Fitting a minibinder to a MoaD/ThiS family protein

A glycine at the very tip of the chain is the most distinctive residue of this site. It ends the double-glycine tail that members of the bacterial MoaD/ThiS family typically use to carry sulfur. Our target is one such protein, and the binder is a 70-residue pair of helices. Every structure and binding effect described here is computed, and none is measured.

Target sequence: MGKVRVKYLNVYSGLAGKKEEFVSFDDRITLKELLDRIMGSRKFRDSVLDQEGKLKPHVWILVNRERVADLARELGDGDTVVFSLPIVGG

Starting binder: PPSPLSRAEAREYRRLTRDQERILDRLDELENEEAFDEEEDARLNRQWDRDEAKLARLAQKIVAAFEAAQ

Computed backbone of the complex, before any changes:
Amino acid sequence: MGKVRVKYLNVYSGLAGKKEEFVSFDDRITLKELLDRIMGSRKFRDSVLDQEGKLKPHVWILVNRERVADLARELGDGDTVVFSLPIVGG
Amino acid sequence: PPSPLSRAEAREYRRLTRDQERILDRLDELENEEAFDEEEDARLNRQWDRDEAKLARLAQKIVAAFEAAQ
């Protein structure tokens, strides 16, 4: 049994309607399965996923501060998942 | 690709992001305290909204750059 914390930073809290939420799981959960469980509206889904169900290029997901693009990534109890924009610098 | 933000804008983006994280942590602490401080909670939510509005303007530049690179 485990729990993952999801943070909606930047503009994502307005899109999701919340600043954070916790998702519990019994056995295992992948990032893909987590995303399916937190897609609360078609508008939010369309803001972060393309028509093929892939993340849009400007939507970055960080797992424990590491950018993760592979939706098959397994998550663990106590992981923090953050919706963010790409890291920008000059 | 070149950064869609100036150096000053990138510093502000990072500062606002860190501020939102601090605000969220403090909001979580307030919910766990025996005596809920309504005034601090309201102040933190207003600061979150102000940070989000500033971030939205910077986010527009970031999103446009990534969509143009498609």

At the outset, the binder's first helix runs from the target's tail, around Val88, to a charged patch formed by the target's Arg5, Lys7, Lys19 and Glu20. Its second helix reaches from the target's Ser13 to His58. Each mutant is built from the incumbent, the best design so far, and compared with it. Substitutions are always in the binder.

Carrying glutamine in place of Ser3 and histidine in place of Asp28, the binder forms a predicted interaction weaker than the incumbent's. Ser3's hydrogen bond to the backbone of target Gly89 disappears, as does Asp28's salt bridge with target Arg5. The pose changes, leaving His28 just grazing target Gly14.

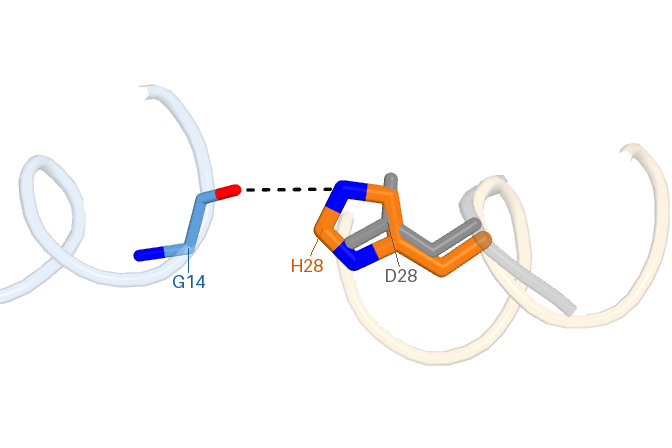
His28 in place of Asp28 near target Gly14, with the old binder laid onto the new pose, the old side chain gray, the new one orange and the target blue. Throughout, dashed lines are the polar contacts of just the one model drawn; the text follows the consensus of the predictions, so the two can differ.

Per the model, asparagine in place of Asp25 and valine in place of Asn45 greatly impair recognition of the target. No reliable pose emerges. Asp25 offers a negative charge near target Arg5 and Lys7, while Asn45 hydrogen-bonds to target Lys19. Asparagine lacks that charge, and valine's side chain cannot make that bond.

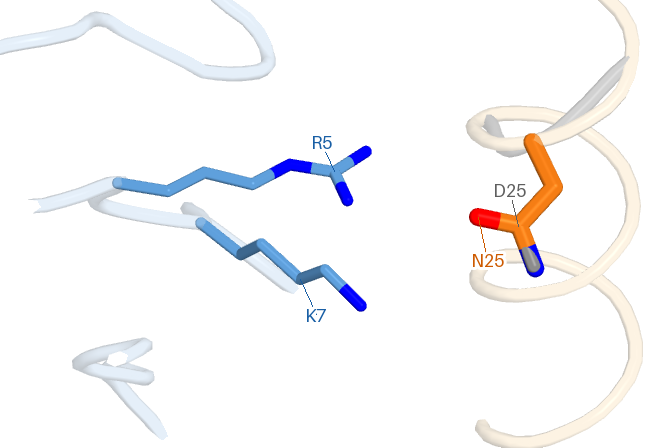
Asn25 in place of Asp25, laid onto the earlier pose beside target Arg5 and Lys7.

Phenylalanine in place of Trp48 and alanine in place of Phe66 make the binder bind far worse in the prediction, with no dependable pose. Trp48 lies against target Leu9, Ser13 and Lys19 and hydrogen-bonds to Ser13. Phe66 covers target Pro57, His58 and Pro86. Shrinking both probably strips too much packing from the second helix.

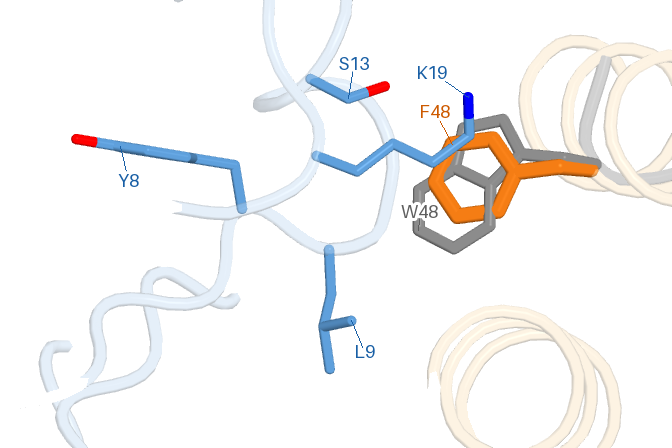
Phe48 in place of Trp48, laid onto the earlier pose beside target Leu9, Ser13 and Lys19.

Phenylalanine in place of Asp25, histidine in place of Leu27: a worse binder, by prediction. Phe25 only brushes target Arg65, and His27 loses leucine's packing against target Lys19. Binder Leu24 also leaves target Glu20. Again, removing an acid near a basic patch may contribute.

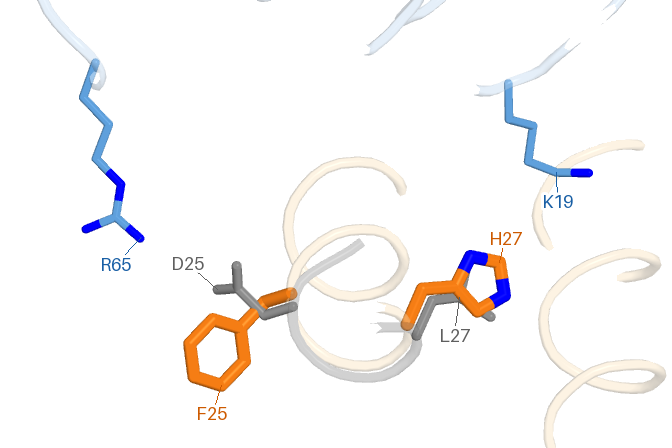
Phe25 and His27 in place of Asp25 and Leu27, with target Lys19 and Arg65 and the old binder laid onto the new pose.

For this binder, alanine in place of Leu24 and tyrosine in place of Glu67 are predicted to hinder binding severely. The model cannot place the mutant with confidence. Glu67 has no consistent target contact, so suspicion falls on Leu24, whose packing against target Lys7 and Glu20 a methyl group could hardly replace.

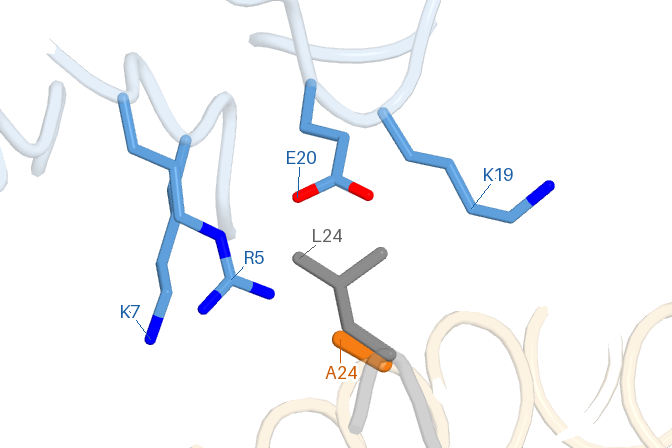
Ala24 in place of Leu24, laid onto the earlier pose beside target Lys7 and Glu20.

With aspartate in place of Thr17 and threonine in place of Gln20, the modelled interaction is much weaker, and the pose is uncertain. Thr17 skims target Leu9, while Gln20 rests on it and hydrogen-bonds to the backbone of target Asn10. Threonine may be too short for that bond, and aspartate would put a charge beside a greasy side chain.

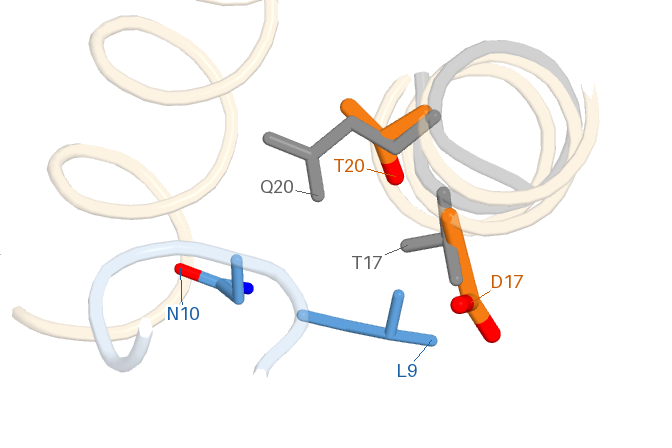
Asp17 and Thr20 in place of Thr17 and Gln20, laid onto the earlier pose beside target Leu9 and Asn10.

According to the model, serine in place of Arg7 and methionine in place of Leu24 probably impair recognition. Ser7 gives up a light touch on target Gly90. Met24 still lies against target Lys7 but trades Glu20 for Lys19. These modest changes do not clearly explain the loss.

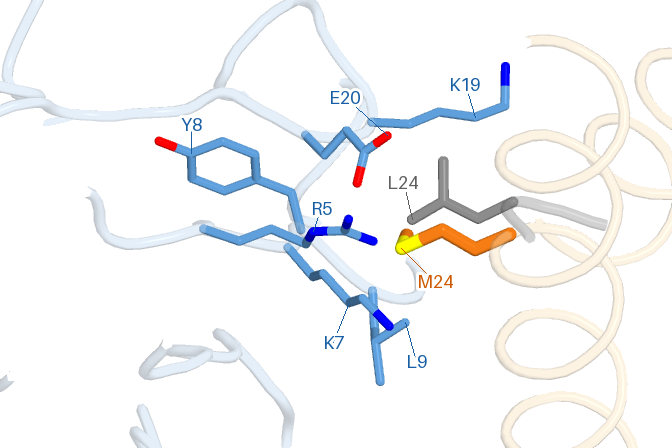
Met24 in place of Leu24, with target Lys7, Lys19 and Glu20.

Isoleucine in place of Val63 and tyrosine in place of Phe66 make the binder bind better in the prediction. Their partners are unchanged: Ile63 meets target His58, and Tyr66 covers target Pro57, His58 and Pro86. Slightly larger side chains may fill this surface more snugly. Both substitutions pass into the new incumbent.

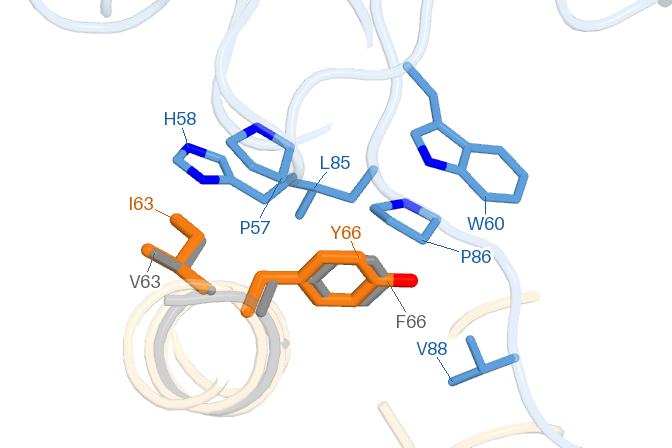
Ile63 and Tyr66 in place of Val63 and Phe66, with target Pro57, His58 and Pro86.

Valine in place of Leu55, leucine in place of Ile62: a worse predicted binder. Val55 still meets target Asn10, but position 62 moves from target Pro86 to Leu85 and the pose shifts. Binder Tyr13 gains a bond to target Asn10, while Trp48 loses its bond to target Ser13 and Ile63 leaves target His58. Shape seems to matter even among similar hydrophobic residues.

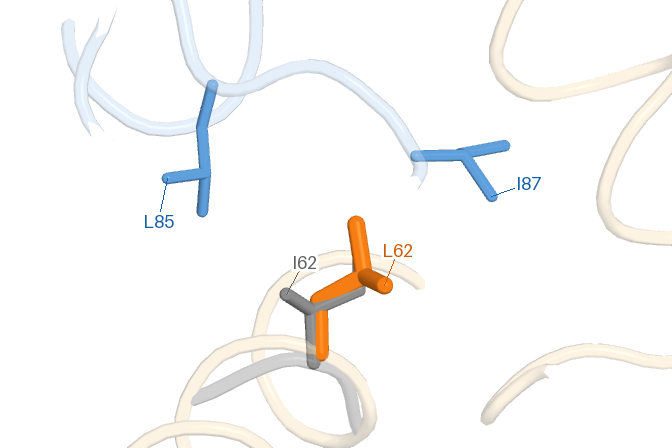
Leu62 in place of Ile62, with target Leu85 and Ile87 and the old binder laid onto the new pose.

Leucine in place of Asp28 and serine in place of Ala59 are expected to help binding. Asp28 pairs with target Arg5 but sits uncomfortably near the like charge of target Glu20. Leu28 instead lies against target Arg5 and Phe22. Ser59 turns alanine's faint contact with target Asn10 into a hydrogen bond, and binder Asp25 gains a salt bridge with target Lys7. These gains apparently outweigh losses that include Leu27's packing on target Lys19, and this mutant becomes the incumbent.

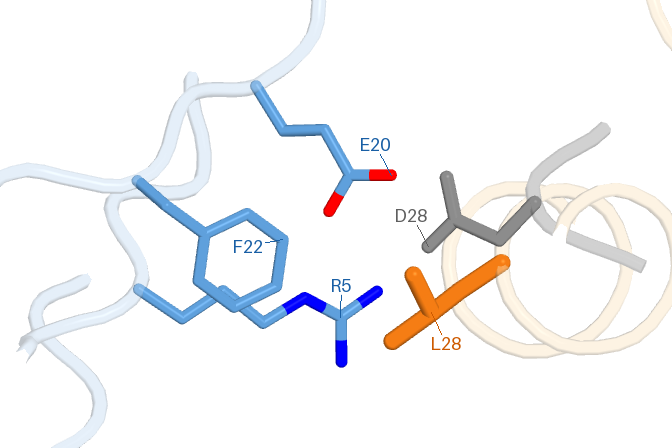
Leu28 in place of Asp28, with target Arg5, Glu20 and Phe22.

Carrying asparagine in place of Ser59 and histidine in place of Glu67, the binder forms a far weaker predicted interaction, with no trustworthy pose. Glu67 only grazes target His58, whereas Ser59 bonds to target Asn10. Asparagine may be too bulky where alanine and serine fit.

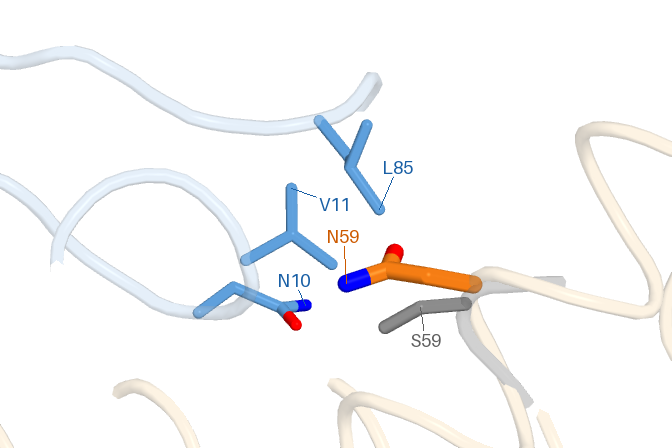
Asn59 in place of Ser59, laid onto the earlier pose beside target Asn10, Val11 and Leu85.

Per the model, glycine in place of Ala10 and arginine in place of Leu27 probably enhance recognition. The contacts do not explain why. Position 10 shifts its light touch from target Val88 to Gly89 and Gly90. Arg27 brings a like charge near target Lys19, and binder Asn45 loses its bond to that lysine. Both substitutions are carried forward.

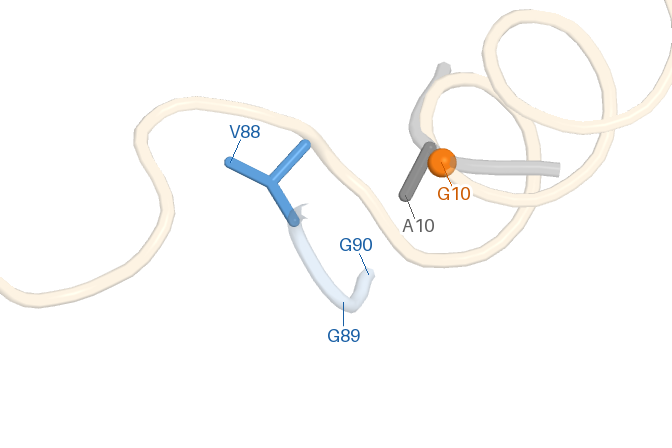
Gly10 in place of Ala10, with target Val88, Gly89 and Gly90.

Glutamine in place of Glu21 and tryptophan in place of Leu24 make the binder bind far worse in the model. Gln21 loses glutamate's salt bridge with target Lys7 and its packing on target Leu9. Trp24 keeps Lys7 and reaches target Thr80, but loses Lys19 and a backbone hydrogen bond to target Arg5. Binder Tyr13 and Gln20 also lose bonds to the target's backbone, suggesting that the disturbance travels along the helix.

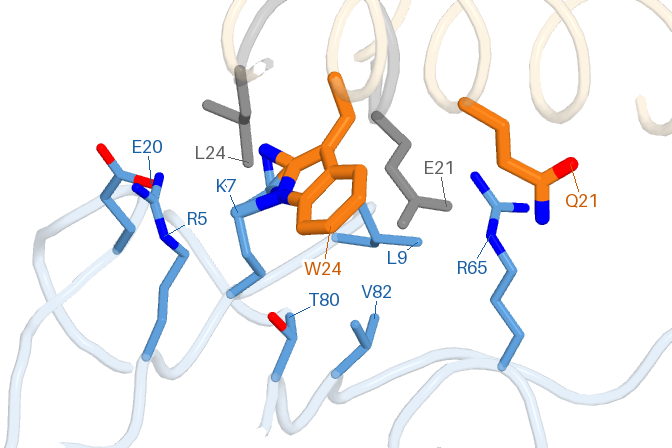
Gln21 and Trp24 in place of Glu21 and Leu24, with target Arg5, Lys7, Leu9 and Thr80.

Aspartate in place of Glu21, valine in place of Ile63: essentially no change in predicted binding, so the incumbent stays. Asp21 gives up glutamate's packing but keeps the salt bridge with target Lys7, hinting that charge matters more than length here. Val63 meets target His58 and Leu85 just as isoleucine does.

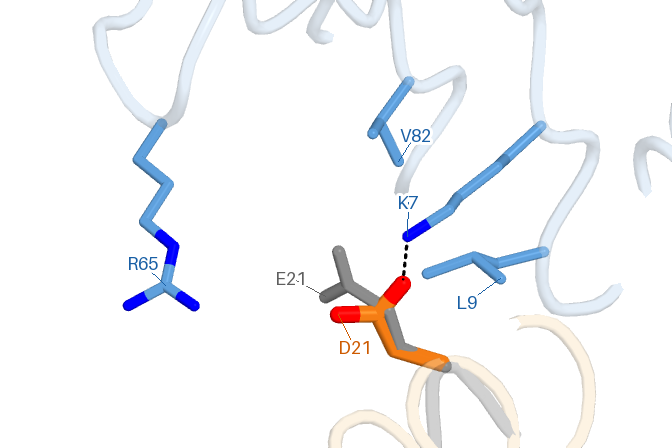
Asp21 in place of Glu21, with target Lys7 and Leu9.

For this binder, leucine in place of Tyr13 and methionine in place of Glu21 are predicted to hinder binding greatly. Lacking a hydroxyl, Leu13 cannot keep tyrosine's bonds to the backbone of target Leu85 and Pro86. Binder Leu5, Arg7 and Arg14 lose contacts with the tail too. Met21 still touches target Leu9 but cannot pair with target Lys7.

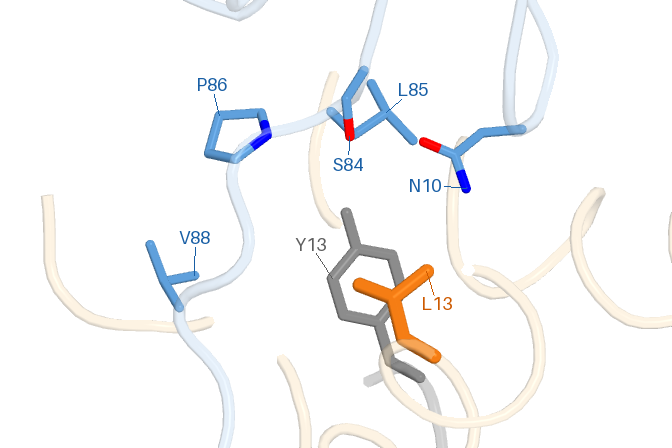
Leu13 in place of Tyr13, with target Asn10, Leu85, Pro86 and Val88.

With proline in place of Leu5 and alanine in place of Glu67, the computed interaction is much weaker than the incumbent's. Pro5 still meets target Val88, and Ala67 loses only a glancing contact with target His58. However, binder Tyr13 slips from target Pro86 and Val88 toward Ser84, and Trp48 leaves target Leu9. Proline's rigid backbone may reshape the binder's opening loop, though the paired substitution leaves the cause open.

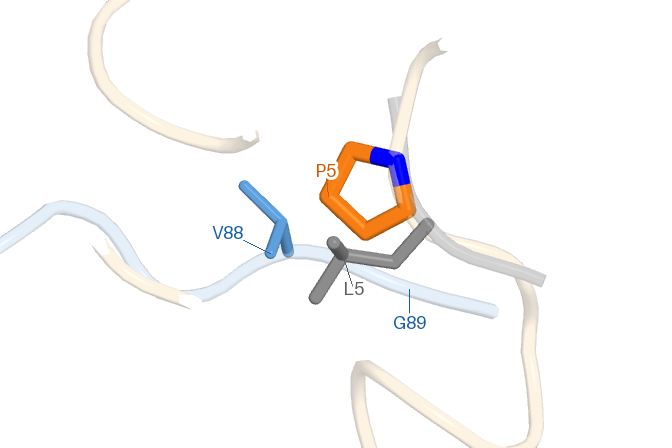
Pro5 in place of Leu5, with target Val88 and Gly89.

The best design overall carries Gly10, Arg27, Leu28, Ser59, Ile63 and Tyr66. It is predicted to bind far better than the starting binder, and the model is confident of its interface.

Final binder: PPSPLSRAEGREYRRLTRDQERILDRRLELENEEAFDEEEDARLNRQWDRDEAKLARLSQKIIAAYEAAQ

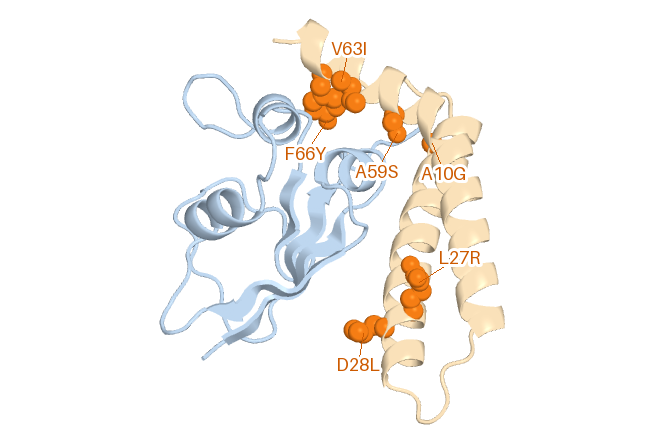
The final complex, with the target pale blue, the binder pale orange and the side chains that differ from the start as orange spheres.

Because substitutions come in pairs, single-position lessons remain inferences. Along the target's tail, the predictions favor hydrogen bonds to the backbone from binder Ser3, Tyr13 and Arg14, with Leu5 and Ile62 against target Val88. At target Arg5 and Lys7, they favor acids at binder positions 21 and 25, with leucine at 24 and another at 28 reaching target Phe22. Around target Leu9 and Asn10, they favor the broad ring of Trp48, the long reach of Gln20 and a small hydrogen-bonding residue at 59. Near target Pro57, His58 and Pro86, they favor an aromatic ring at 66 and isoleucine or valine at 63.

The changes to avoid, on the same predictions, are neutralizing the acids at 21 and 25, shrinking the aromatic residues, replacing Leu24, crowding position 59 and putting proline at position 5.